# Antibody Fv mutants against Xylella fastidiosa ribonuclease 3

The target was the RNase III domain of ribonuclease 3 from Xylella fastidiosa.

Target sequence: ASDYQQRIGYVFTDPSLLLQALRHRSAGTPHNERLEFLGDSVVNLLIAEALFQRWPRADEGALTRARSELVRETSLASIARTMQLGEQLILGPGELKSGGHRRDSILADAVEAVIAAIYLDAD

Starting Fv, numbered sequentially along each chain: VH: EVQLVQSGAEVKKPGASVKVSCKASGYTSGFYTMHWVRQAPGQGLEWIGGIMTDSGDTIYRRKFQGRVTMTADTSTSTVYMELSSLRSEDTAVYYCARFEIVSEAYWGQGTLVTVSS VL: DVQVTQSPSSLSASVGDRVTITCRSSQSVTLLYLYNFLSWYLHKPGKAPQLLIYEASKRASGVPDRFSGSGSGTDFTLTISSLQPEDFATYYCMQDYRHPVTFGQGTKVEIK

Folding the sequences together gives this model.
């Protein structure tokens, strides 16, 4: 857990937030679903602001379509793989055996949960 | 995996135009932005501009305004950059690149454009 | 526009040396204390630029552990802990917080 914090470039004040973000519901509580909920909003905000700043003449419709593509499950799963998140996930035995550590939906949710954990920890 | 393949090298005279293509393959998503970056001999990397491929919205570096046009053909997954009124200082390798904030960077192999009299 | 300035512009080093390159932006490229819109690239003649570090400190896929990045706001550092023969190249920092996207002038790392 501590060397993963160095790989992502953030060291938690409260490491339990990271552990929660990495726990899929199949591995019990506290699992990451509430963090994923918050993280969805944080990710959307960050991407919306980046698009707003980068494309000052694009209208709202264009910005909304671009944001939707960038936050799509496959895009978030790709980020998760770049972060090597799959190896860090805490999954129940059945989920692990079925390849849950590589599944796009689990990876995308975990990215959002980790971002929410950082957001809360850094306040 | 994502690959960006550019059109071949070009030799042009001053005053002419050049149009470079960049075809994307291996995508799992239909949307992306594409950027163009060049490197003249002995110089660093220089951003020319970018395009949102879905909407066609563009932004160009000020020094290229009026001389550059970027377009996208989503049916062929190809982006084009046209640079007009070429000068000898436009001699460079031109790269297309995708370096969005949420994904890894992908670069084309480069297209050498030589402007000589 | 956001200007980025690298230091040094060139250096000579031997295999095994620790190399440090700095990048300073004219305004902050950090969003909400969370996202650093600063990347590091390696570039060799005849090849496309290769992403090494994104978001100031995150290694791109396939990039060896000897490459690390740090910093936030306006001050950023790329470190190569033990230089290898394939690391002799020109290095660029790039900001994409705002358009126009800007690159540092480059740091050429040459064999001593």
């Amino acid at each position: 857990a501590s060397d993963y914090q160095q790989r992502i470039g953030y060291v938690f004040t409260d490491p339990s937030l990271l552990l929660q973000a990495l726990r899929h519901r199949s591995a019990g509580t506290p699992h990451n679903e509430r963090l994923e909920f918050l993280g969805d909003s944080v990710v959307n905000l960050l991407i919306a602001e980046a698009l707003f700043q980068r494309w000052p003449r694009a209208d709202e419709g264009a910005l909304t379509r671009a944001r939707s593509e960038l936050v799509r499950e496959t895009s978030l799963a790709s980020i998760a793989r770049t972060m090597q998140l799959g190896e860090q996930l805490i999954l129940g035995p059945g989920e692990l055996k079925s390849g849950g550590h590589r599944r796009d939906s689990i990876l995308a949710d975990a990215v959002e949960a980790v971002i929410a954990a950082i957001y809360l920890d850094a306040d | 995996e994502v690959q960006l393949v550019q059109s071949g090298a070009e030799v042009k005279k001053p005053g002419a135009s050049v149009k470079v293509s960049c075809k994307a393959s291996g995508y799992t998503s239909g949307f992306y932005t594409m950027h163009w970056v060049r490197q003249a001999p002995g110089q660093g990397l220089e951003w020319i501009g970018g395009i949102m491929t879905d909407s066609g919205d563009t932004i160009y570096r000020r020094k290229f305004q009026g001389r550059v046009t970027m377009t996208a053909d989503t049916s062929t997954s190809t982006v084009y950059m046209e640079l007009s009124s070429l000068r000898s200082e436009d001699t460079a390798v031109y790269y297309c690149a995708r370096f969005e904030i949420v994904s890894e960077a992908y670069w084309g192999q480069g297209t050498l454009v030589t402007v000589s009299s | 526009d956001v200007q980025v300035t690298q230091s040094p512009s060139s250096l000579s080093a031997s295999v095994g040396d620790r190399v440090t390159i700095t990048c300073r932006s004219s305004q902050s490229v950090t969003l909400l204390y969370l996202y650093n819109f600063l990347s590091w690239y390696l570039h060799k003649p005849g090849k496309a630029p290769q992403l090494l570090i994104y978001e100031a400190s995150k290694r791109a896929s396939g990039v060896p552990d000897r490459f690390s990045g740090s910093g936030s706001g306006t001050d950023f550092t790329l470190t190569i802990s033990s230089l290898q023969p394939e690391d002799f190249a020109t290095y660029y920092c790039m900001q994409d917080y705002r358009h126009p996207v800007t690159f540092g002038q480059g740091t050429k790392v040459e064999i001593k």

All structures and binding effects described here were computed, and none was measured.

## 1. Heavy-chain M52I/light-chain F37W

Modelled in complex with the target, the heavy-chain M52I/light-chain F37W mutant seemed a stronger binder than the starting design, and it became the current lead. In CDR-H2, Ile52 kept the methionine's packing on target Trp55 and also reached target Ala62. In CDR-L1, Trp37 lay against target Arg54, whereas the phenylalanine had rested on target Ala50. An indole offers arginine a broad aromatic face, which may have helped, although neither mutation was tested alone.

The pose also shifted. Heavy-chain His35 met target Trp55, and heavy-chain Asp57 hydrogen-bonded to the backbone of target Asp59, bringing like charges close. Heavy-chain Ser29 lost its hydrogen bond to target Glu69, and heavy-chain Ile101 stopped packing on target Ile47 and Arg54.

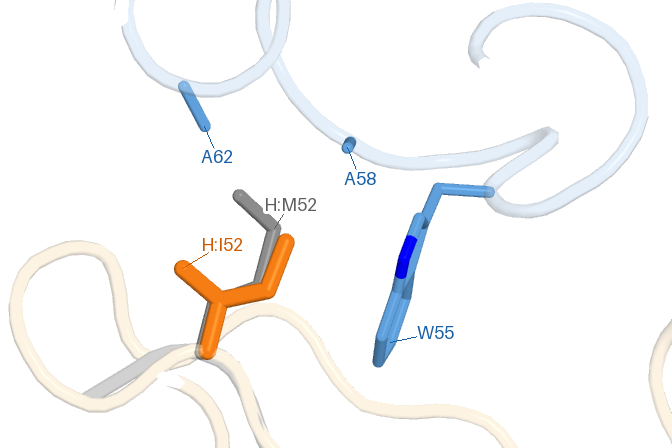
Heavy-chain M52I near target Trp55, Ala58 and Ala62, with the earlier binder laid onto the new pose (old side chain gray, new orange, target residues blue). Dashes in these pictures mark polar contacts in a single prediction; the text follows the consensus of the predictions, so the two can differ.

## 2. Heavy-chain D54N/light-chain R98L

Introducing heavy-chain D54N/light-chain R98L sharply lowered predicted affinity, and the current lead was kept. Asp54 in CDR-H2 had formed a salt bridge with target Arg65, while Arg98 in CDR-L3 had hydrogen-bonded to and packed against target Gln53. The mutant could not be placed reliably. Asparagine lacks the charge and leucine the hydrogen-bonding groups, so either loss could have contributed.

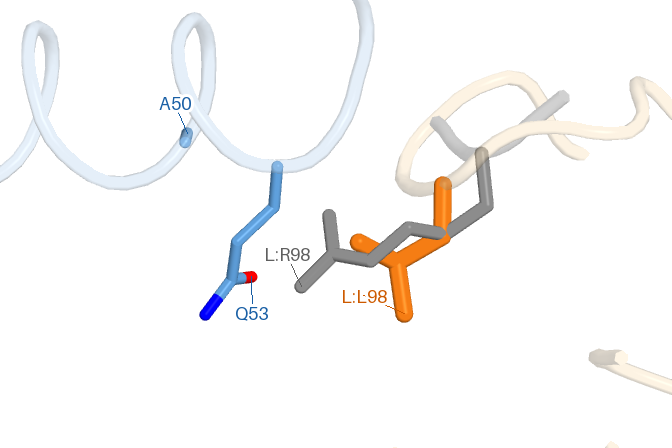
Light-chain R98L beside target Ala50 and Gln53.

## 3. Light-chain L32Q

With light-chain L32Q applied, binding was predicted to be enhanced, and this mutant became the current lead. Leu32 in CDR-L1 had rested on target Leu46, whereas Gln32 made no persistent contact. Light-chain Leu34 took up packing on that target leucine, while heavy-chain His35 and Asp57 lost their packing on target Trp55 and Ala58, respectively. A polar residue that tolerates solvent may have let the loop settle with Leu34 against the hydrophobic helix face.

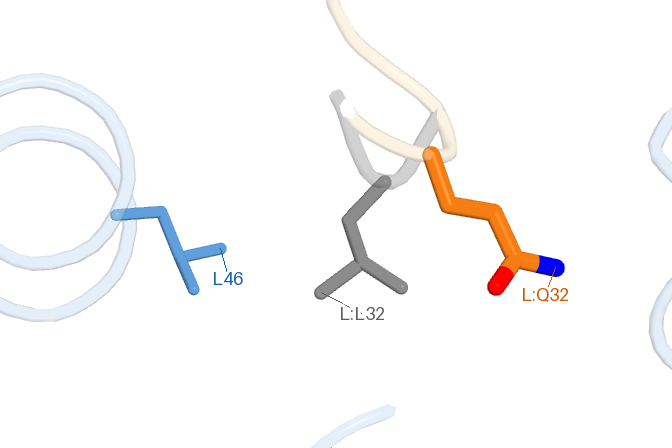
Light-chain L32Q beside target Leu46.

## 4. Heavy-chain I101M/light-chain Y35G

In computed binding, the heavy-chain I101M/light-chain Y35G mutant fell far short of the current lead. Ile101 in CDR-H3 had only grazed target Glu69 and Leu70, but Tyr35 in CDR-L1 had packed on target Leu70 and Ile79 and hydrogen-bonded to the Leu70 backbone. No dependable pose emerged. Glycine removes the whole aromatic side chain and loosens the loop, a plausible cause, though the methionine's effect could not be separated.

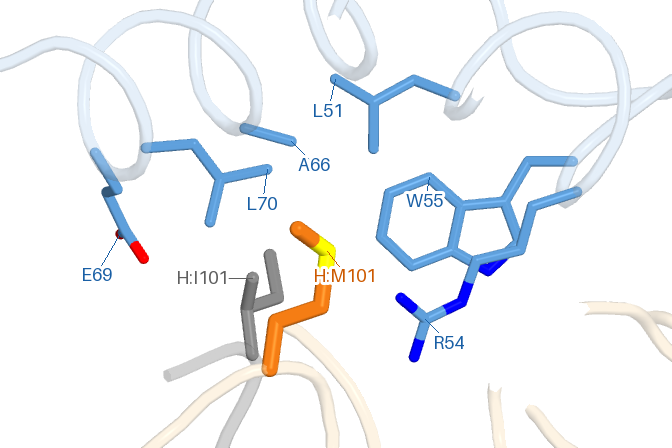
Heavy-chain I101M, laid onto the earlier design's pose, among target Leu51, Arg54, Trp55, Ala66, Glu69 and Leu70.

## 5. Light-chain R98S

In the calculations, light-chain R98S appeared to compromise binding severely, and it was not retained. The modelled complex was too uncertain to assign contacts to the serine. Its side chain is probably too short to reproduce the arginine's hydrogen bond and packing with target Gln53, suggesting that polarity alone was insufficient here.

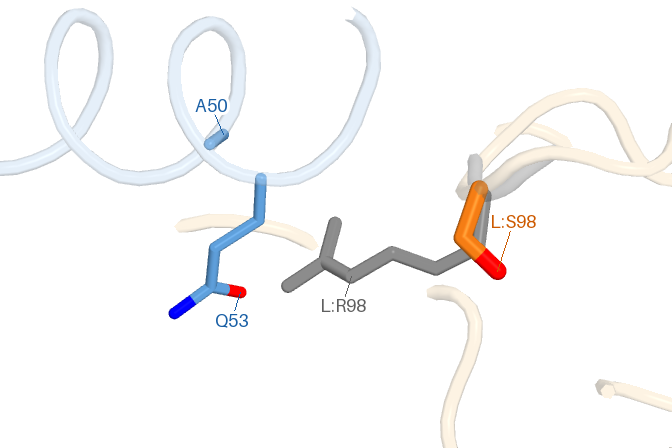
Light-chain R98S, superposed on the earlier design's pose, with target Ala50 and Gln53.

## 6. Light-chain K58G

Light-chain K58G was predicted to be detrimental relative to the current lead. Lys58 in CDR-L2 had lightly touched target Ser78 and Thr82, and glycine kept only a marginal contact with the latter. Light-chain Tyr33 lost its packing on target Ile115, while light-chain Tyr35 gained target Ile47. Heavy-chain Val102 reached target Ser75, and heavy-chain Thr58 made a backbone hydrogen bond to target Arg57. These mixed changes did not clearly explain the decline.

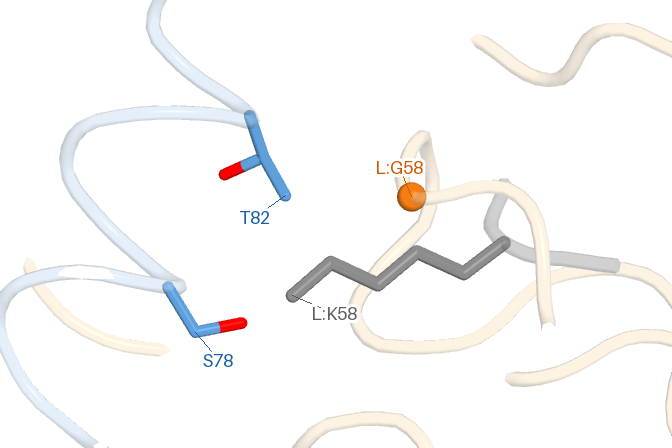
Light-chain K58G near target Ser78 and Thr82.

## 7. Light-chain Y35F/R98Q

The modelled light-chain Y35F/R98Q mutant seemed a much weaker binder than the current lead. Phe35 still packed on target Leu70 and Ile79 and added Ile47, but without the hydroxyl it lost the hydrogen bond to the target backbone. Light-chain Gln98 gave up target Gln53 and only brushed target Arg54. Heavy-chain Asp57 regained target Ala58. The added packing apparently could not replace the lost polar contacts, whose separate contributions remained unresolved.

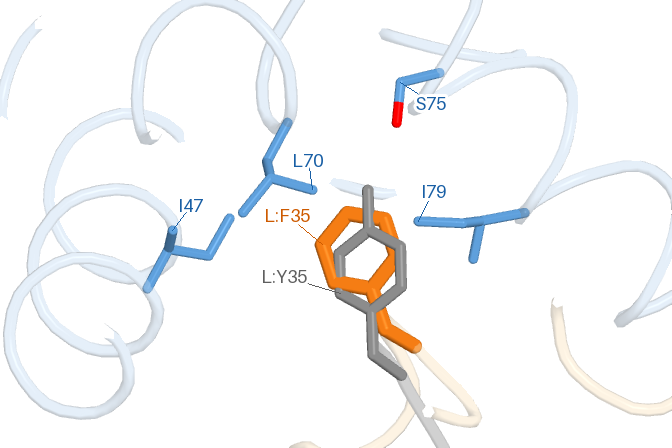
Light-chain Y35F among target Ile47, Leu70, Ser75 and Ile79.

## 8. Heavy-chain D54Q/I101T

Introducing heavy-chain D54Q/I101T lowered expected affinity far below that of the current lead. No trustworthy pose was obtained. Neutral glutamine cannot preserve the aspartate's salt bridge to target Arg65, and threonine is smaller and more polar than the isoleucine that had skimmed target Glu69 and Leu70. The charge loss was a reasonable suspect, but it was not isolated.

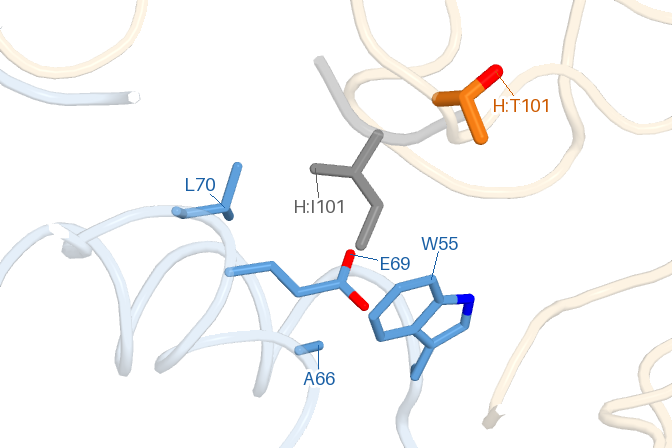
Heavy-chain I101T, laid onto the earlier design's pose, near target Trp55, Ala66, Glu69 and Leu70.

## 9. Heavy-chain I52L/D54W

With heavy-chain I52L/D54W applied, predicted binding was greatly reduced, and the current lead stood. Within CDR-H2, Leu52 packed on target Trp55, where the lead's isoleucine had only grazed target Ala58. The new tryptophan lay against target Ala62 and Arg65, and heavy-chain Asp57 gained packing on target Ala58. The salt bridge was gone, however, suggesting that covering the target arginine was a poor substitute for pairing with its charge.

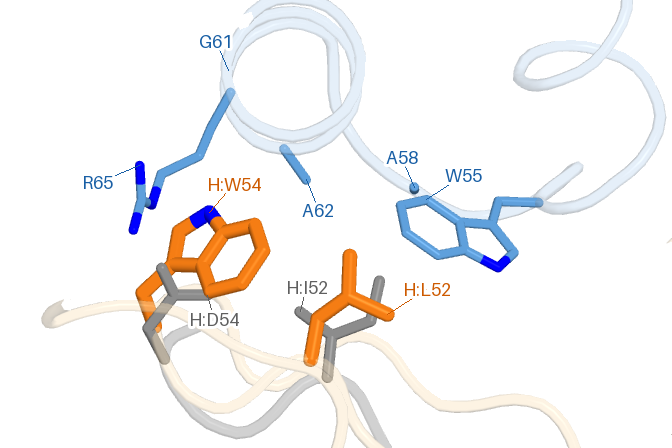
Heavy-chain I52L/D54W with target Trp55, Ala58, Gly61, Ala62 and Arg65.

## 10. Heavy-chain F31V/light-chain Y97Q

The heavy-chain F31V/light-chain Y97Q mutant underperformed the current lead by a wide margin in predicted binding. Phe31 in CDR-H1 had covered target Ala62 and Arg65, while Tyr97 in CDR-L3 had made only glancing contact with target Ala50 and Arg54. The mutant's placement was uncertain. Valine probably could not span the helix surface as phenylalanine had, although losing the tyrosine may also have altered its own loop.

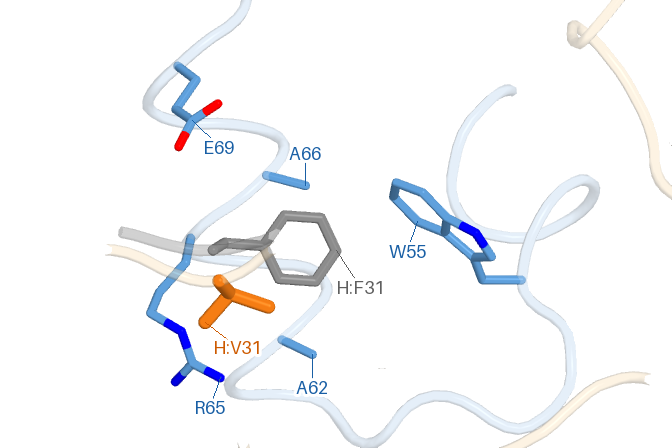
Heavy-chain F31V, superposed on the earlier design's pose, with target Trp55, Ala62, Arg65, Ala66 and Glu69.

## 11. Heavy-chain D57Q/light-chain D96W

As modelled, heavy-chain D57Q/light-chain D96W appeared to impair binding greatly, and neither mutation was kept. Asp57 in CDR-H2 had sat near the like-charged target Asp59, and Asp96 in CDR-L3 had held target Arg54 through a salt bridge and a backbone hydrogen bond. The mutant had no well-defined pose. Any relief of repulsion by glutamine was perhaps outweighed by replacing the arginine's charge partner with a bulky ring.

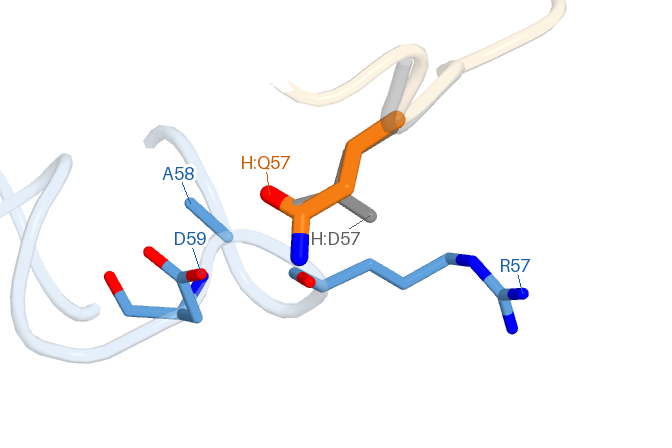
Heavy-chain D57Q, laid onto the earlier design's pose, beside target Arg57, Ala58 and Asp59.

## 12. Light-chain L31W

Light-chain L31W was expected to be highly detrimental relative to the current lead. Leu31 in CDR-L1 had nestled against target Leu46, Ile47 and Ala50 on one helix. The tryptophan mutant could not be positioned with confidence. Since both side chains are hydrophobic, excess bulk at a closely fitted site was the likelier explanation.

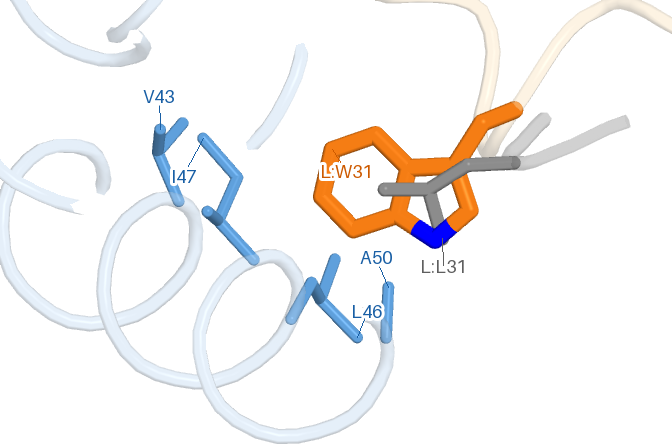
Light-chain L31W with target Val43, Leu46, Ile47 and Ala50.

## 13. Light-chain Q32L/R98K

Modelled with the target, light-chain Q32L/R98K seemed a far weaker binder than the current lead. Unlike the glutamine, the restored Leu32 packed on target Leu46 and Ile115. Its neighbours withdrew, light-chain Tyr33 from target Ile115 and light-chain Leu34 from target Leu46 and Ile47, while heavy-chain Asp57 regained target Ala58. Light-chain Lys98 kept the positive charge but scarcely touched target Gln53 and lost the hydrogen bond. Competition within CDR-L1 and loss of the guanidinium group may both have mattered.

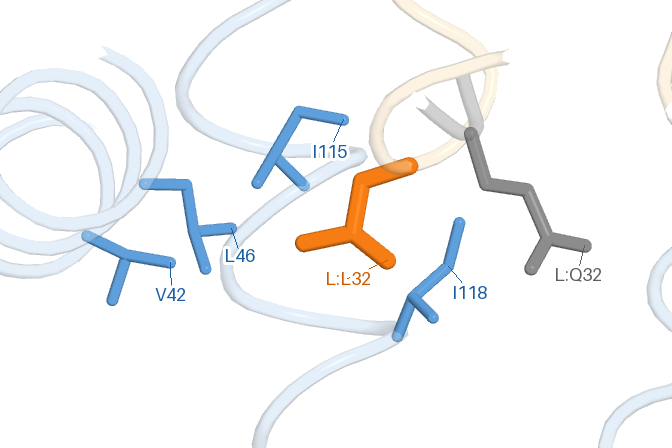
Light-chain Q32L near target Val42, Leu46, Ile115 and Ile118.

## 14. Heavy-chain D54R

Introducing heavy-chain D54R into the current lead steeply lowered its computed affinity. No reliable complex was obtained, but the mutation replaced the salt-bridge partner of target Arg65 with a longer, positive side chain that would presumably repel it. This single mutation supported the inference from the asparagine, glutamine and tryptophan mutants that the position favored a negative charge.

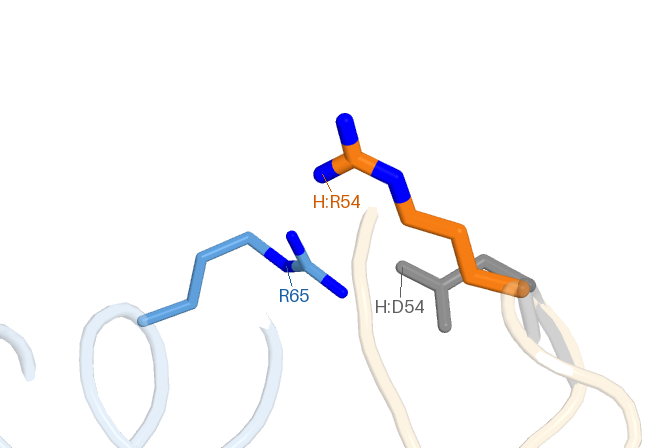
Heavy-chain D54R, superposed on the earlier design's pose, beside target Arg65.

## 15. Light-chain D96S/R98N

With light-chain D96S/R98N applied, binding was predicted to be reduced, and the current lead was retained. In CDR-L3, Ser96 preserved the backbone hydrogen bond to target Arg54 but lost the salt bridge, while Asn98 left target Gln53 and merely brushed target Arg54. Those losses were consistent with a decline, but did not explain why it was milder than for light-chain R98S alone.

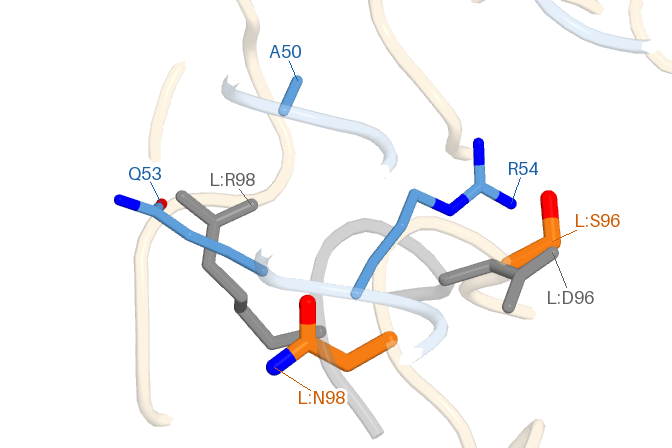
Light-chain D96S/R98N with target Ala50, Gln53 and Arg54.

## 16. Heavy-chain I59Y/light-chain L31T

Predicted binding of the heavy-chain I59Y/light-chain L31T mutant lagged far behind that of the current lead. Ile59 in CDR-H2 had just touched target Pro56, whereas light-chain Leu31 had been seated on target Leu46, Ile47 and Ala50. The new pose was unresolved. Threonine may have been too small and polar for that patch, or the tyrosine may have crowded the target loop.

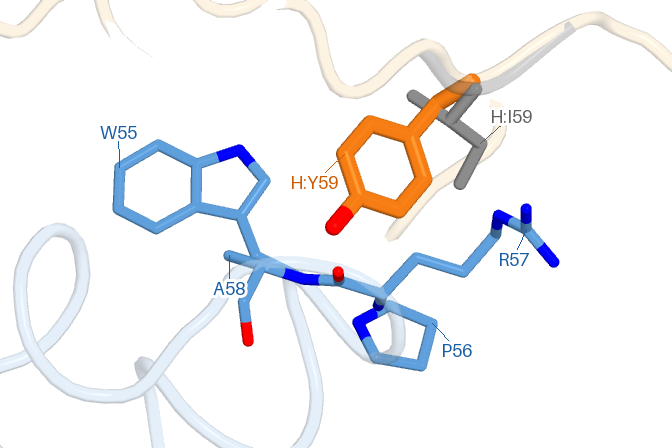
Heavy-chain I59Y, laid onto the earlier design's pose, beside target Trp55, Pro56, Arg57 and Ala58.

## 17. Heavy-chain E104P/light-chain H99V

In the calculations, heavy-chain E104P/light-chain H99V appeared to boost binding, and the mutant became the current lead. Neither glutamate nor proline at CDR-H3 position 104 made a lasting target contact. His99 in CDR-L3 had packed on target Arg54 and Trp55 and hydrogen-bonded to the Arg54 backbone, whereas valine only grazed that arginine. Heavy-chain Ile101 gained packing on target Glu69. The contacts did not readily explain the improvement; proline may have stiffened CDR-H3, but neither mutation was examined separately.

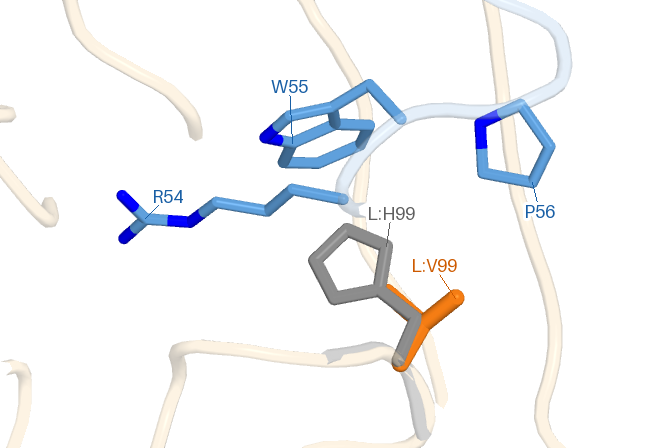
Light-chain H99V near target Arg54, Trp55 and Pro56.

## Final design and interface preferences

The best design of the series carried heavy-chain M52I/E104P and light-chain L32Q/F37W/H99V. It was predicted to bind far better than the starting Fv, and its interface was modelled with confidence.

Final Fv: VH: EVQLVQSGAEVKKPGASVKVSCKASGYTSGFYTMHWVRQAPGQGLEWIGGIITDSGDTIYRRKFQGRVTMTADTSTSTVYMELSSLRSEDTAVYYCARFEIVSPAYWGQGTLVTVSS VL: DVQVTQSPSSLSASVGDRVTITCRSSQSVTLQYLYNWLSWYLHKPGKAPQLLIYEASKRASGVPDRFSGSGSGTDFTLTISSLQPEDFATYYCMQDYRVPVTFGQGTKVEIK

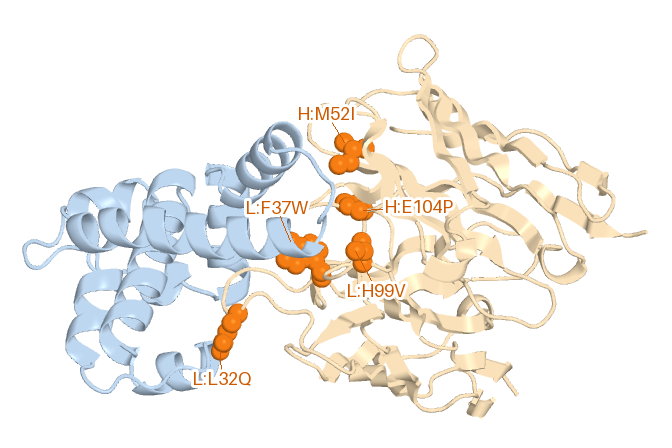
The whole final complex, with the target pale blue, the binder pale orange and side chains that differ from the start as orange spheres.

The predictions favored specific polar partners for the target: heavy-chain Asp54 for target Arg65, light-chain Asp96 for target Arg54, and light-chain Arg98 for target Gln53. Every mutant that altered one of these fared worse, although light-chain Asp96 was never changed alone.

They also favored hydrophobic coverage of the target helices. In CDR-L1, this meant medium-sized aliphatic side chains, Leu31 and Leu34, around target Leu46 and Ile47, and aromatic ones nearby: Tyr33 on target Ile115 and Ile118, Tyr35 hydrogen-bonded to the backbone of target Leu70, and Trp37 on target Arg54 and Leu70. Heavy-chain Phe31 lay along the target helix from Ala62 to Glu69, and heavy-chain Ile52 and Ile59 packed on target Trp55. Light-chain Lys58, which hydrogen-bonded to target Ser78 in the final model, was preferred to glycine.

The predictions disfavored removing or reversing the paired charges, replacing light-chain Arg98, and placing a bulky ring at light-chain position 31. Extra hydrophobic contact was not always rewarded: at light-chain position 32 they favored polar glutamine over leucine, apparently because it left the target's hydrophobic surface to the neighbouring loop residues.